Scientist: The target is RNA 2',3'-cyclic phosphodiesterase from Thermomonas: MSVFLGWMPDAAVQAALADMQHRIREALPADAPRHDWRMPAQRHMTLRYLGESVDGAQRARIEAAMAGLAAETPTADASMAGAQYWPHARVLVAKVEASDALKALLRRLETEMQGCGFAKERAQTAHITLAYLPRGSQPPSLPDAGFAAAPLRIGRIDLLQTVPGGYMSLASWPFAPGTTPA

The starting minibinder is: MNFDNLTADEIIAHLRQIREDYKEYETPANAFYFDEIVRFARTEDPEMLALMRNFLSDIHEMQRHGDIGAALLESELREVYEELEAVAAAQ

Backbone model:
């Protein structure tokens, strides 16, 4: 079971991801490997992996660090830049072009989580997984399916735990002063 | 993470840790695959151990991406089991 800091797409981004999956699926050759297409509940962006579990003391440190971070962090912009196969990971991803603000957020998350006692993590390229490929398969050439760039607004982080069919949000931190219900 | 030189005993220890981490979601199929993969590890066949090292490395990377849930784990277990069965059948 994985516990991580992540961003769950809103309805507009989910629609863009579904369109991207649909266009690629329709353009794949008949002999392409089977794709395990990720469903809406499975599509996310991992911001910082934390481990297989988090105990109560770790949880309390995360809560304190993230409350402080969220209070100081403006919404970070990014965009979907297209799709790409990552052959060694056996995955098709939607590539995310991070703004300077998102890059700074990722660096701060690393610093804050190391301060909570988590081991240093290698920097990862921002992405959203679209599909997994079977073991031993070779990815096909990416079809030219044409995609409109779609904006991403990273204005909230969740502490996510894997569960059957998706993720459970253990905690959430909206950026900027919290919105008072209208 | 270095999975390239794990011994059979170390592979079994990692498999058991993964099984324990996902115990709340274990299906009869997953239980069968775990038992069979452990049985294959105990043969110490070098080709089978290499497949298992690759499998463990893939699971770890999927965990780091937040992508490995119960359904994906089951697919990965089934596929590595099928690879191991194919090696056994060729011998």
């Amino acid at each position: 079971m994985s516990v991580f800091l992540g961003w769950m797409p809103d309805a507009a981004v989910q629609a863009a991801l579904a369109d991207m999956q649909h266009r690629i699926r329709e353009a794949l050759p008949a002999d392409a490997p089977r794709h395990d297409w990720r469903m809406p509940a499975q599509r996310h962006m991992t911001l910082r992996y934390l481990g297989e579990s988090v105990d109560g003391a770790q949880r309390a440190r995360i809560e304190a660090a993230m409350a402080g971070l969220a209070a100081e962090t403006p919404t970070a912009d990014a965009s979907m830049a297209g799709a790409q196969y990552w052959p060694h990971a056996r995955v098709l991803v939607a590539k995310v072009e991070a703004s300077d603000a998102l890059k700074a957020l990722l660096r701060r998350l690393e610093t804050e989580m190391q301060g909570c006692g988590f081991a240093k993590e290698r920097a990862q390229t921002a992405h959203i997984t679209l599909a997994y490929l079977p073991r031993g398969s070779q990815p096909p050439s990416l079809p030219d399916a044409g995609f409109a760039a779609a904006p991403l607004r990273i204005g909230r982080i969740d502490l996510l735990q894997t569960v059957p069919g998706g993720y459970m949000s253990l905690a959430s931190w909206p950026f900027a002063p919290g919105t008072t219900p209208a | 993470m270095n999975f390239d030189n794990l011994t059979a005993d170390e592979i079994i220890a990692h498999l058991r840790q993964i099984r324990e981490d996902y115990k709340e979601y274990e299906t009869p199929a997953n239980a069968f695959y775990f038992d069979e993969i452990v049985r294959f590890a105990r043969t110490e066949d070098p080709e089978m151990l290499a497949l298992m090292r690759n499998f463990l490395s893939d699971i770890h990377e999927m965990q780091r991406h937040g992508d490995i849930g119960a359904a994906l784990l089951e697919s990965e277990l089934r596929e590595v089991y099928e690879e191991l069965e194919a090696v056994a059948a060729a011998q």

Colleague: All structures and binding changes here are computed predictions rather than lab measurements.

Scientist: Is the binder variant E76K worth synthesizing if I want tighter binding?

Colleague: No, it is predicted to bind far worse. Glu76, in the binder's fourth helix, forms salt bridges with target Arg90 and Arg135. Lysine brings a positive charge to those arginines and probably repels them. The variant has no reliable placement on the target, so the starting design remains the parent.

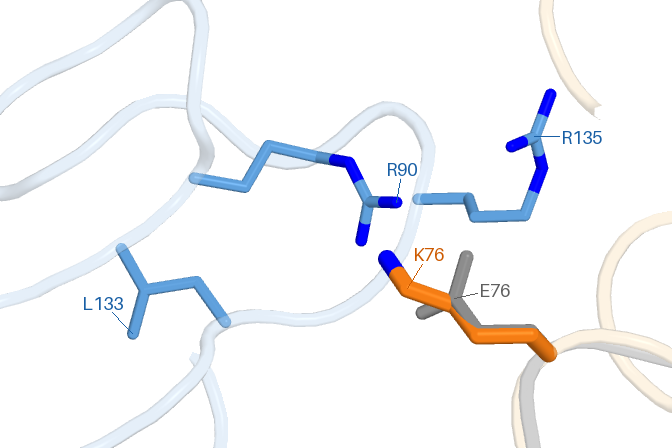
E76K laid onto the parent's pose near target Arg90 and Arg135, with the old side chain gray, the new one orange and target residues blue. Here and below, any dashes link polar atoms that lie close in one sampled model; the text follows the consensus of the predictions, so the two can differ.

Scientist: Does Q63N bind less well than the parent?

Colleague: Yes, far less well in the prediction. Gln63, in helix 3, lies against target Tyr49 and makes a backbone hydrogen bond to target Ser2. The shorter asparagine keeps these and adds hydrogen bonds to target Ser2 and Glu52. However, binder Asp67 loses its backbone bond to target Arg38 and its packing against target Thr129, which may outweigh the local gains.

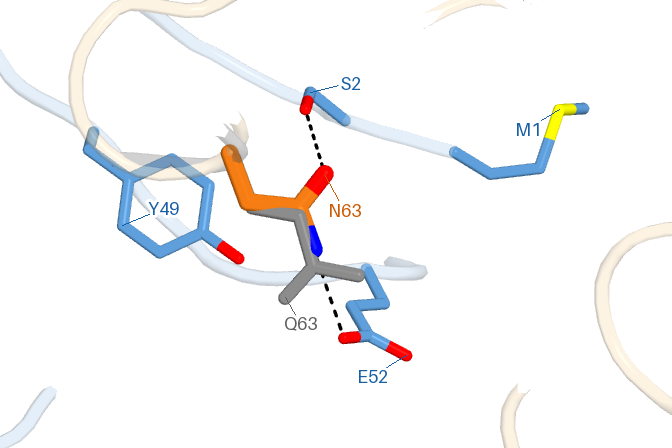
Q63N with target Ser2, Tyr49 and Glu52.

Scientist: If A70P were the only difference, would binding remain the same?

Colleague: No, it is expected to increase. Ala70, in helix 4, has no consistent contact, whereas proline rests against target Met1 and Pro164. Its ring plausibly supplies nonpolar contact while stiffening the backbone near the start of the helix. A70P is carried forward into the parent.

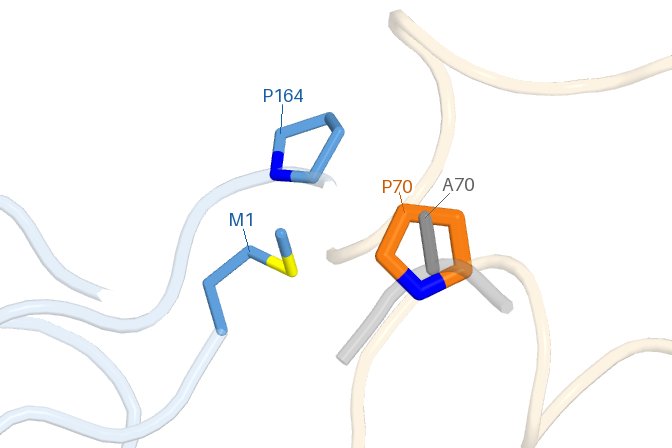
A70P with target Met1 and Pro164.

Scientist: Gain, loss or no change from D67S?

Colleague: A large predicted loss. From a binder loop, Asp67 nestles against target Thr129 and Tyr132 and hydrogen-bonds to them, while its backbone bonds to target Arg38. With serine, the bound arrangement becomes uncertain. A shorter, uncharged side chain probably cannot sustain that network.

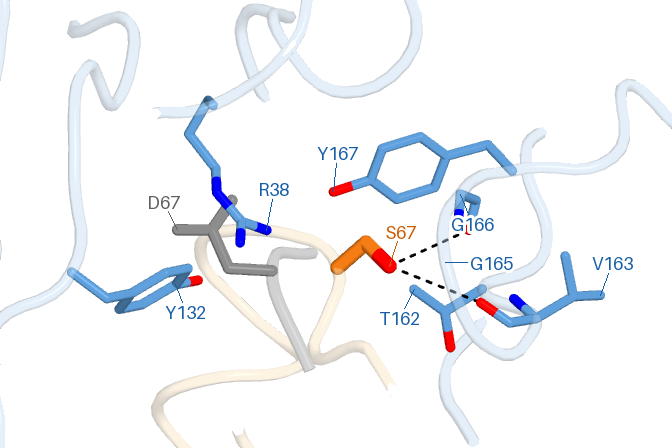
D67S with target Arg38, Tyr132 and Tyr167 among the surrounding residues.

Scientist: Would E76W be worth making for tighter binding?

Colleague: No, modelled binding is far worse, and no trustworthy complex emerges. Tryptophan can stack against arginine, but it is neutral and cannot replace the salt bridges to target Arg90 and Arg135. Its bulk may also be hard to accommodate.

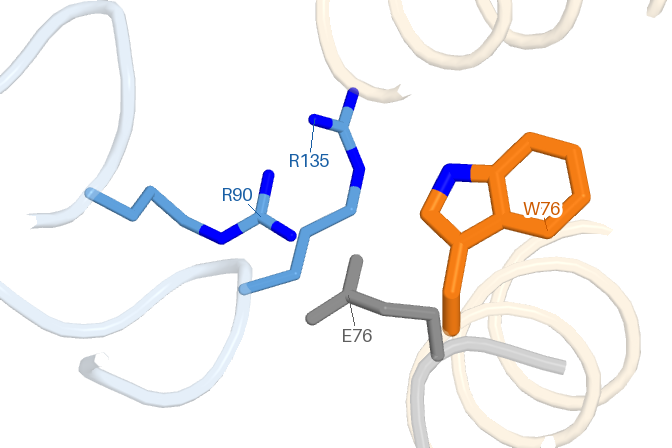
E76W with target Arg90 and Arg135.

Scientist: Does E76R bind less well than the parent?

Colleague: Yes, it is predicted to be far weaker, again without a dependable placement. Like lysine, arginine puts a positive charge where glutamate pairs with the target's arginines. Since neutral tryptophan also fares badly, losing the acid is the likely common cause.

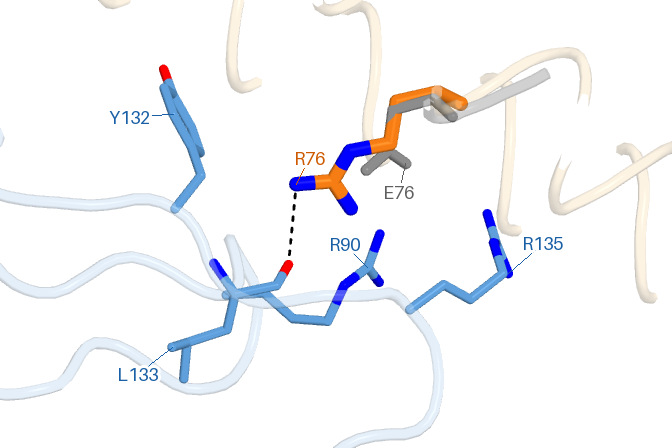
E76R with target Arg90, Tyr132 and Arg135.

Scientist: With E79W as the only swap, would binding stay the same?

Colleague: No, computed binding drops sharply. Glu79, in helix 4, lies along target Pro134 and Arg135 and hydrogen-bonds to the latter's backbone. Tryptophan keeps the packing but loses that bond, and binder Glu76 no longer fits closely against target Arg135. A larger surface seems a poor substitute for the polar contact.

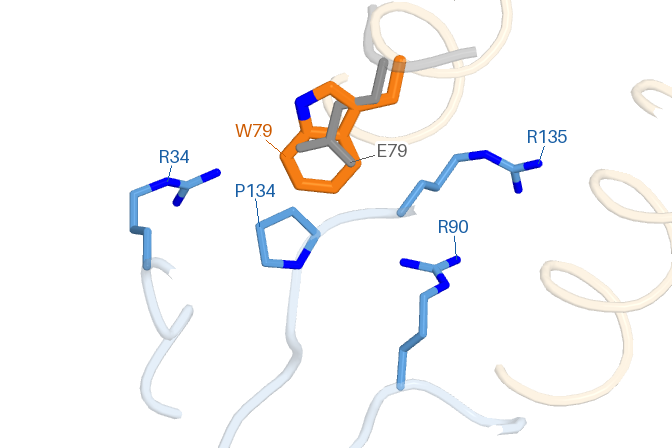
E79W with target Arg90, Pro134 and Arg135.

Scientist: Is Y22L a gain, a loss or no change?

Colleague: Essentially no predicted change, so the parent keeps Tyr22. Either side chain at this helix 1 position touches target Met1. Binder Tyr25, Gln63 and Arg64 lose packing against target Met1, Glu52 and Gln124, respectively, apparently at little cost.

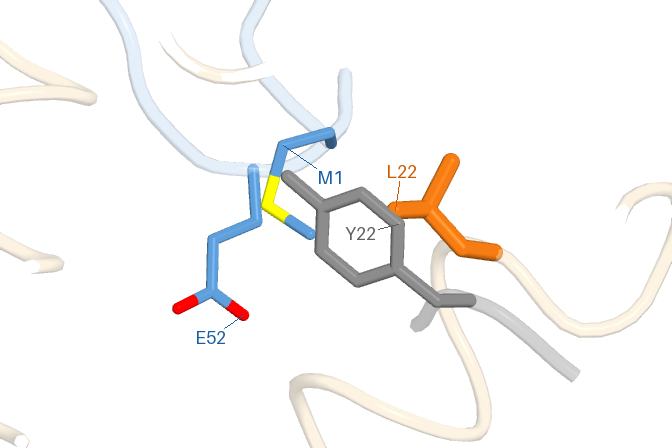
Y22L with target Met1 and Glu52.

Scientist: If I want tighter binding, is Q63K worth synthesizing?

Colleague: Yes, likely so, as it is predicted to bind better. Like the parent's glutamine, lysine sits against target Tyr49 and Glu52. The backbone bond to target Ser2 disappears, as does the packing of binder Arg64 against target Gln124, so the contacts alone don't explain the gain. A positive charge near Glu52 may help, although no salt bridge appears. Q63K joins A70P in the parent.

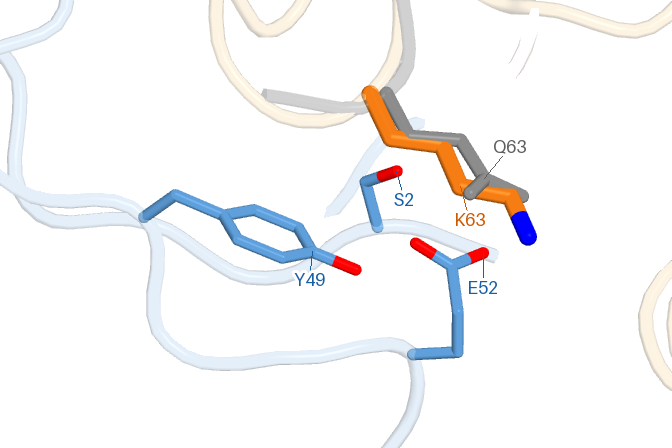
Q63K with target Ser2, Tyr49 and Glu52.

Scientist: Does Y22F bind less well than this parent?

Colleague: No, about as well, by the prediction. Phenylalanine preserves the contact with target Met1, suggesting that tyrosine's hydroxyl is dispensable. Binder Lys63 gains a salt bridge to target Glu52, but with no clear benefit, and Tyr22 stays.

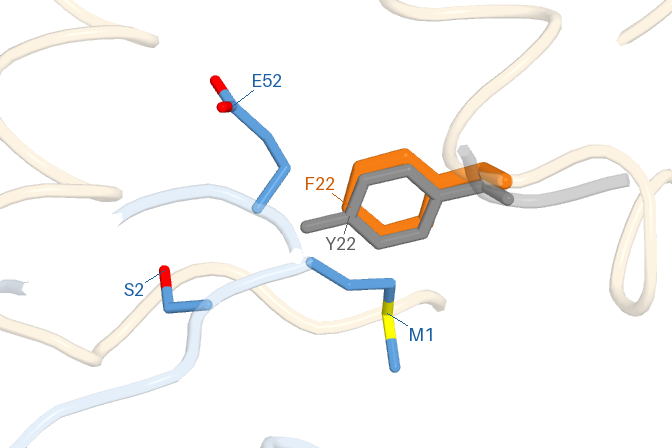
Y22F with target Met1, Ser2 and Glu52.

Scientist: If only E76D differed, would binding hold steady?

Colleague: No, it is expected to fall steeply. Aspartate keeps the salt bridge to target Arg90 and still touches target Arg135, but loses the salt bridge there. Binder Asp58 also loses its bridge to target Arg90. Other contacts shift both ways, with binder Met62 gaining some and binder Tyr25 leaving target Met1. Charge alone appears insufficient: glutamate's extra methylene probably provides the necessary reach.

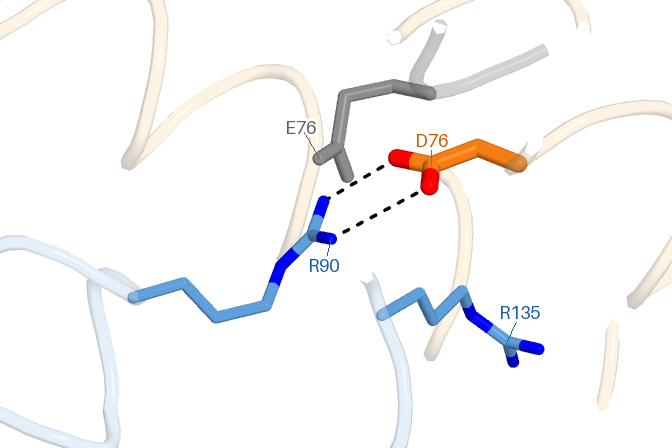
E76D with target Arg90 and Arg135.

Scientist: Gain, loss or no change with E79K?

Colleague: A large computed loss, with no convincing bound arrangement. Lysine's side chain cannot accept a hydrogen bond from the backbone of target Arg135 as glutamate does, and its positive charge is probably unwelcome beside that arginine.

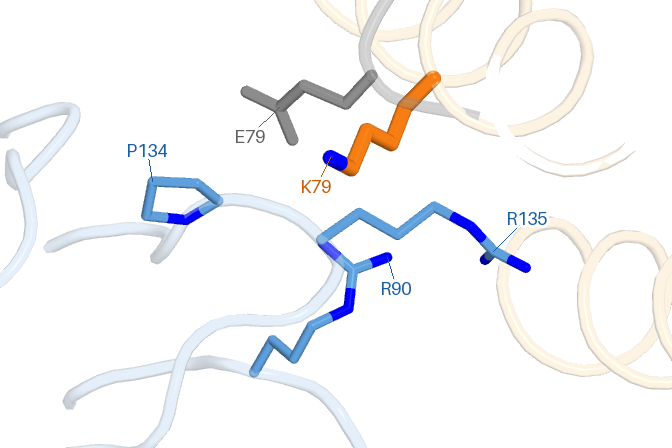
E79K with target Arg90, Pro134 and Arg135.

Scientist: Is N54S worth making to tighten binding?

Colleague: Probably not; predicted binding looks unchanged. Asn54, in helix 3, hydrogen-bonds to target Arg135, while the shorter serine only grazes it. That bond seems to add little, perhaps because the binder's acidic residues already hold this arginine. The parent keeps Asn54.

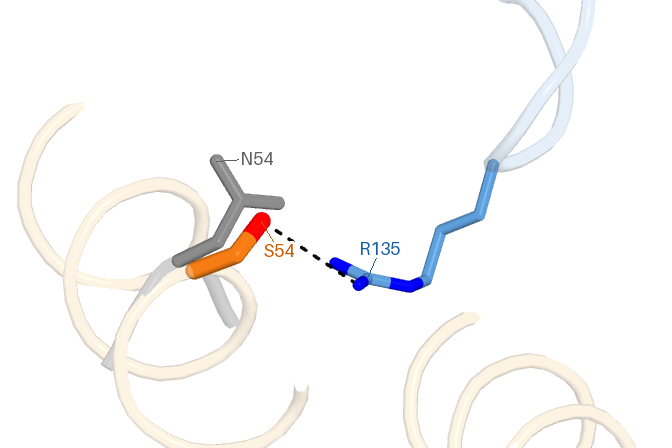
N54S with target Arg135.

Scientist: Is E79I a weaker binder than the parent?

Colleague: Yes, much weaker as modelled. Isoleucine still meets target Arg135 but loses the bond to its backbone and the contact with target Pro134. Binder Val80 and Glu83 also lose their packing against that arginine. As with tryptophan and lysine, the missing carboxylate is the likely problem.

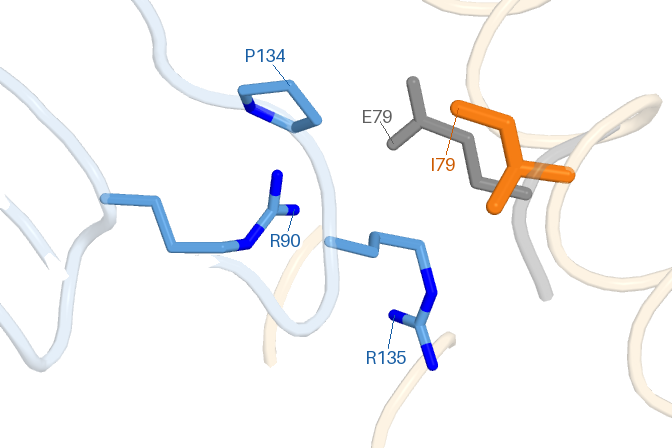
E79I with target Arg90, Pro134 and Arg135.

Scientist: Would F55W alone leave binding the same?

Colleague: Yes, it is predicted to stay about the same. Phe55, in helix 3, just brushes target Arg135. Tryptophan makes fuller contact, but binder Val80 loses its own contact with that arginine, so the effects may cancel. The swap is not kept.

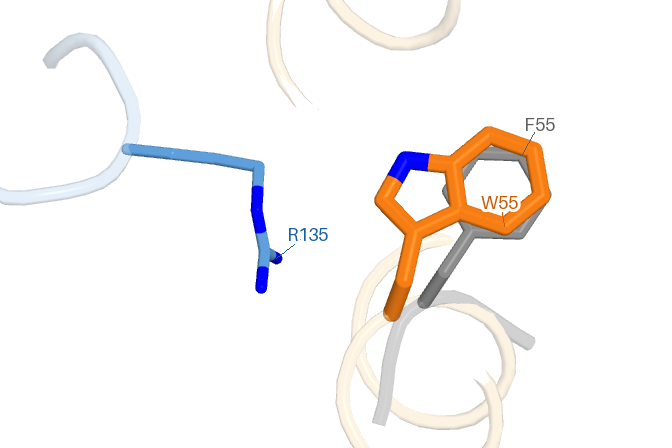
F55W with target Arg135.

Scientist: And E83W: gain, loss or no change?

Colleague: No appreciable change in computed binding, so Glu83 stays. This helix 4 glutamate leans on target Arg135 and forms a salt bridge with it. Tryptophan gives up the bridge but spreads across target Arg135 and Gly136. Either the added contact compensates or the bridge contributes little.

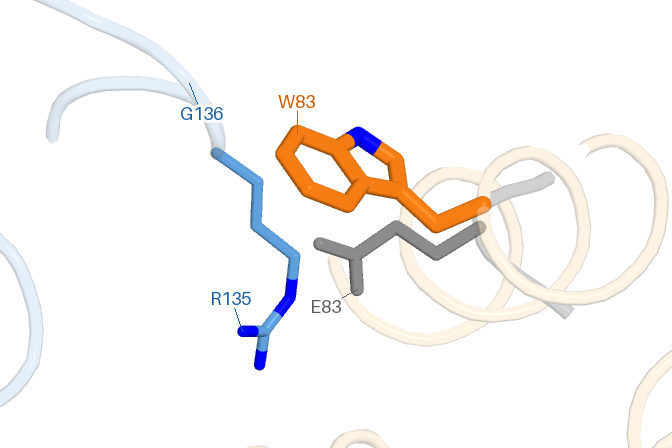
E83W with target Arg135 and Gly136.

Scientist: Which design comes out best overall?

Colleague: The one carrying A70P and Q63K, which has a confidently modelled interface and is predicted to bind far better than the start: MNFDNLTADEIIAHLRQIREDYKEYETPANAFYFDEIVRFARTEDPEMLALMRNFLSDIHEMKRHGDIGPALLESELREVYEELEAVAAAQ

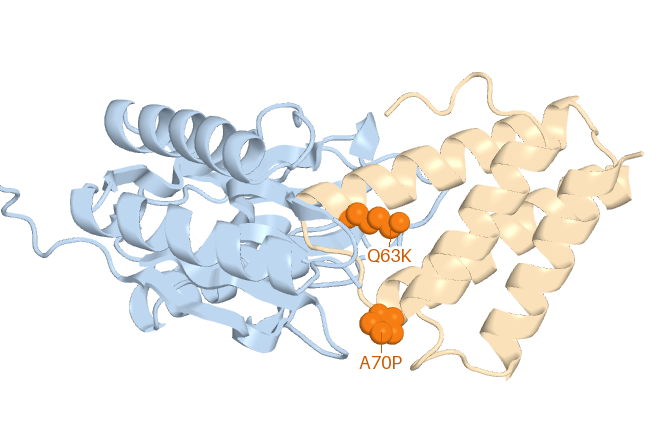
The whole final complex, with the target pale blue, the binder pale orange and the A70P and Q63K side chains as orange spheres.

Scientist: So what does this target want from a binder?

Colleague: The predictions favor precisely placed acids. Binder position 76 needs glutamate to bridge target Arg90 and Arg135, position 79 favors glutamate to bond with the backbone of target Arg135, and position 67 favors aspartate against target Thr129 and Tyr132. They also favor proline at binder position 70, beside target Met1 and Pro164, and lysine at 63, beside target Tyr49 and Glu52.

Binder positions 22, 54, 55 and 83 tolerate the swaps tried, with no predicted gain. Binder Asp58, Met62, Arg64 and His65 also contact the target, but no variant tests them. The predictions argue against positive or hydrophobic replacements at 76 and 79, and against shorter side chains at 63, 67 and 76, even when a swap preserves the charge or adds local hydrogen bonds.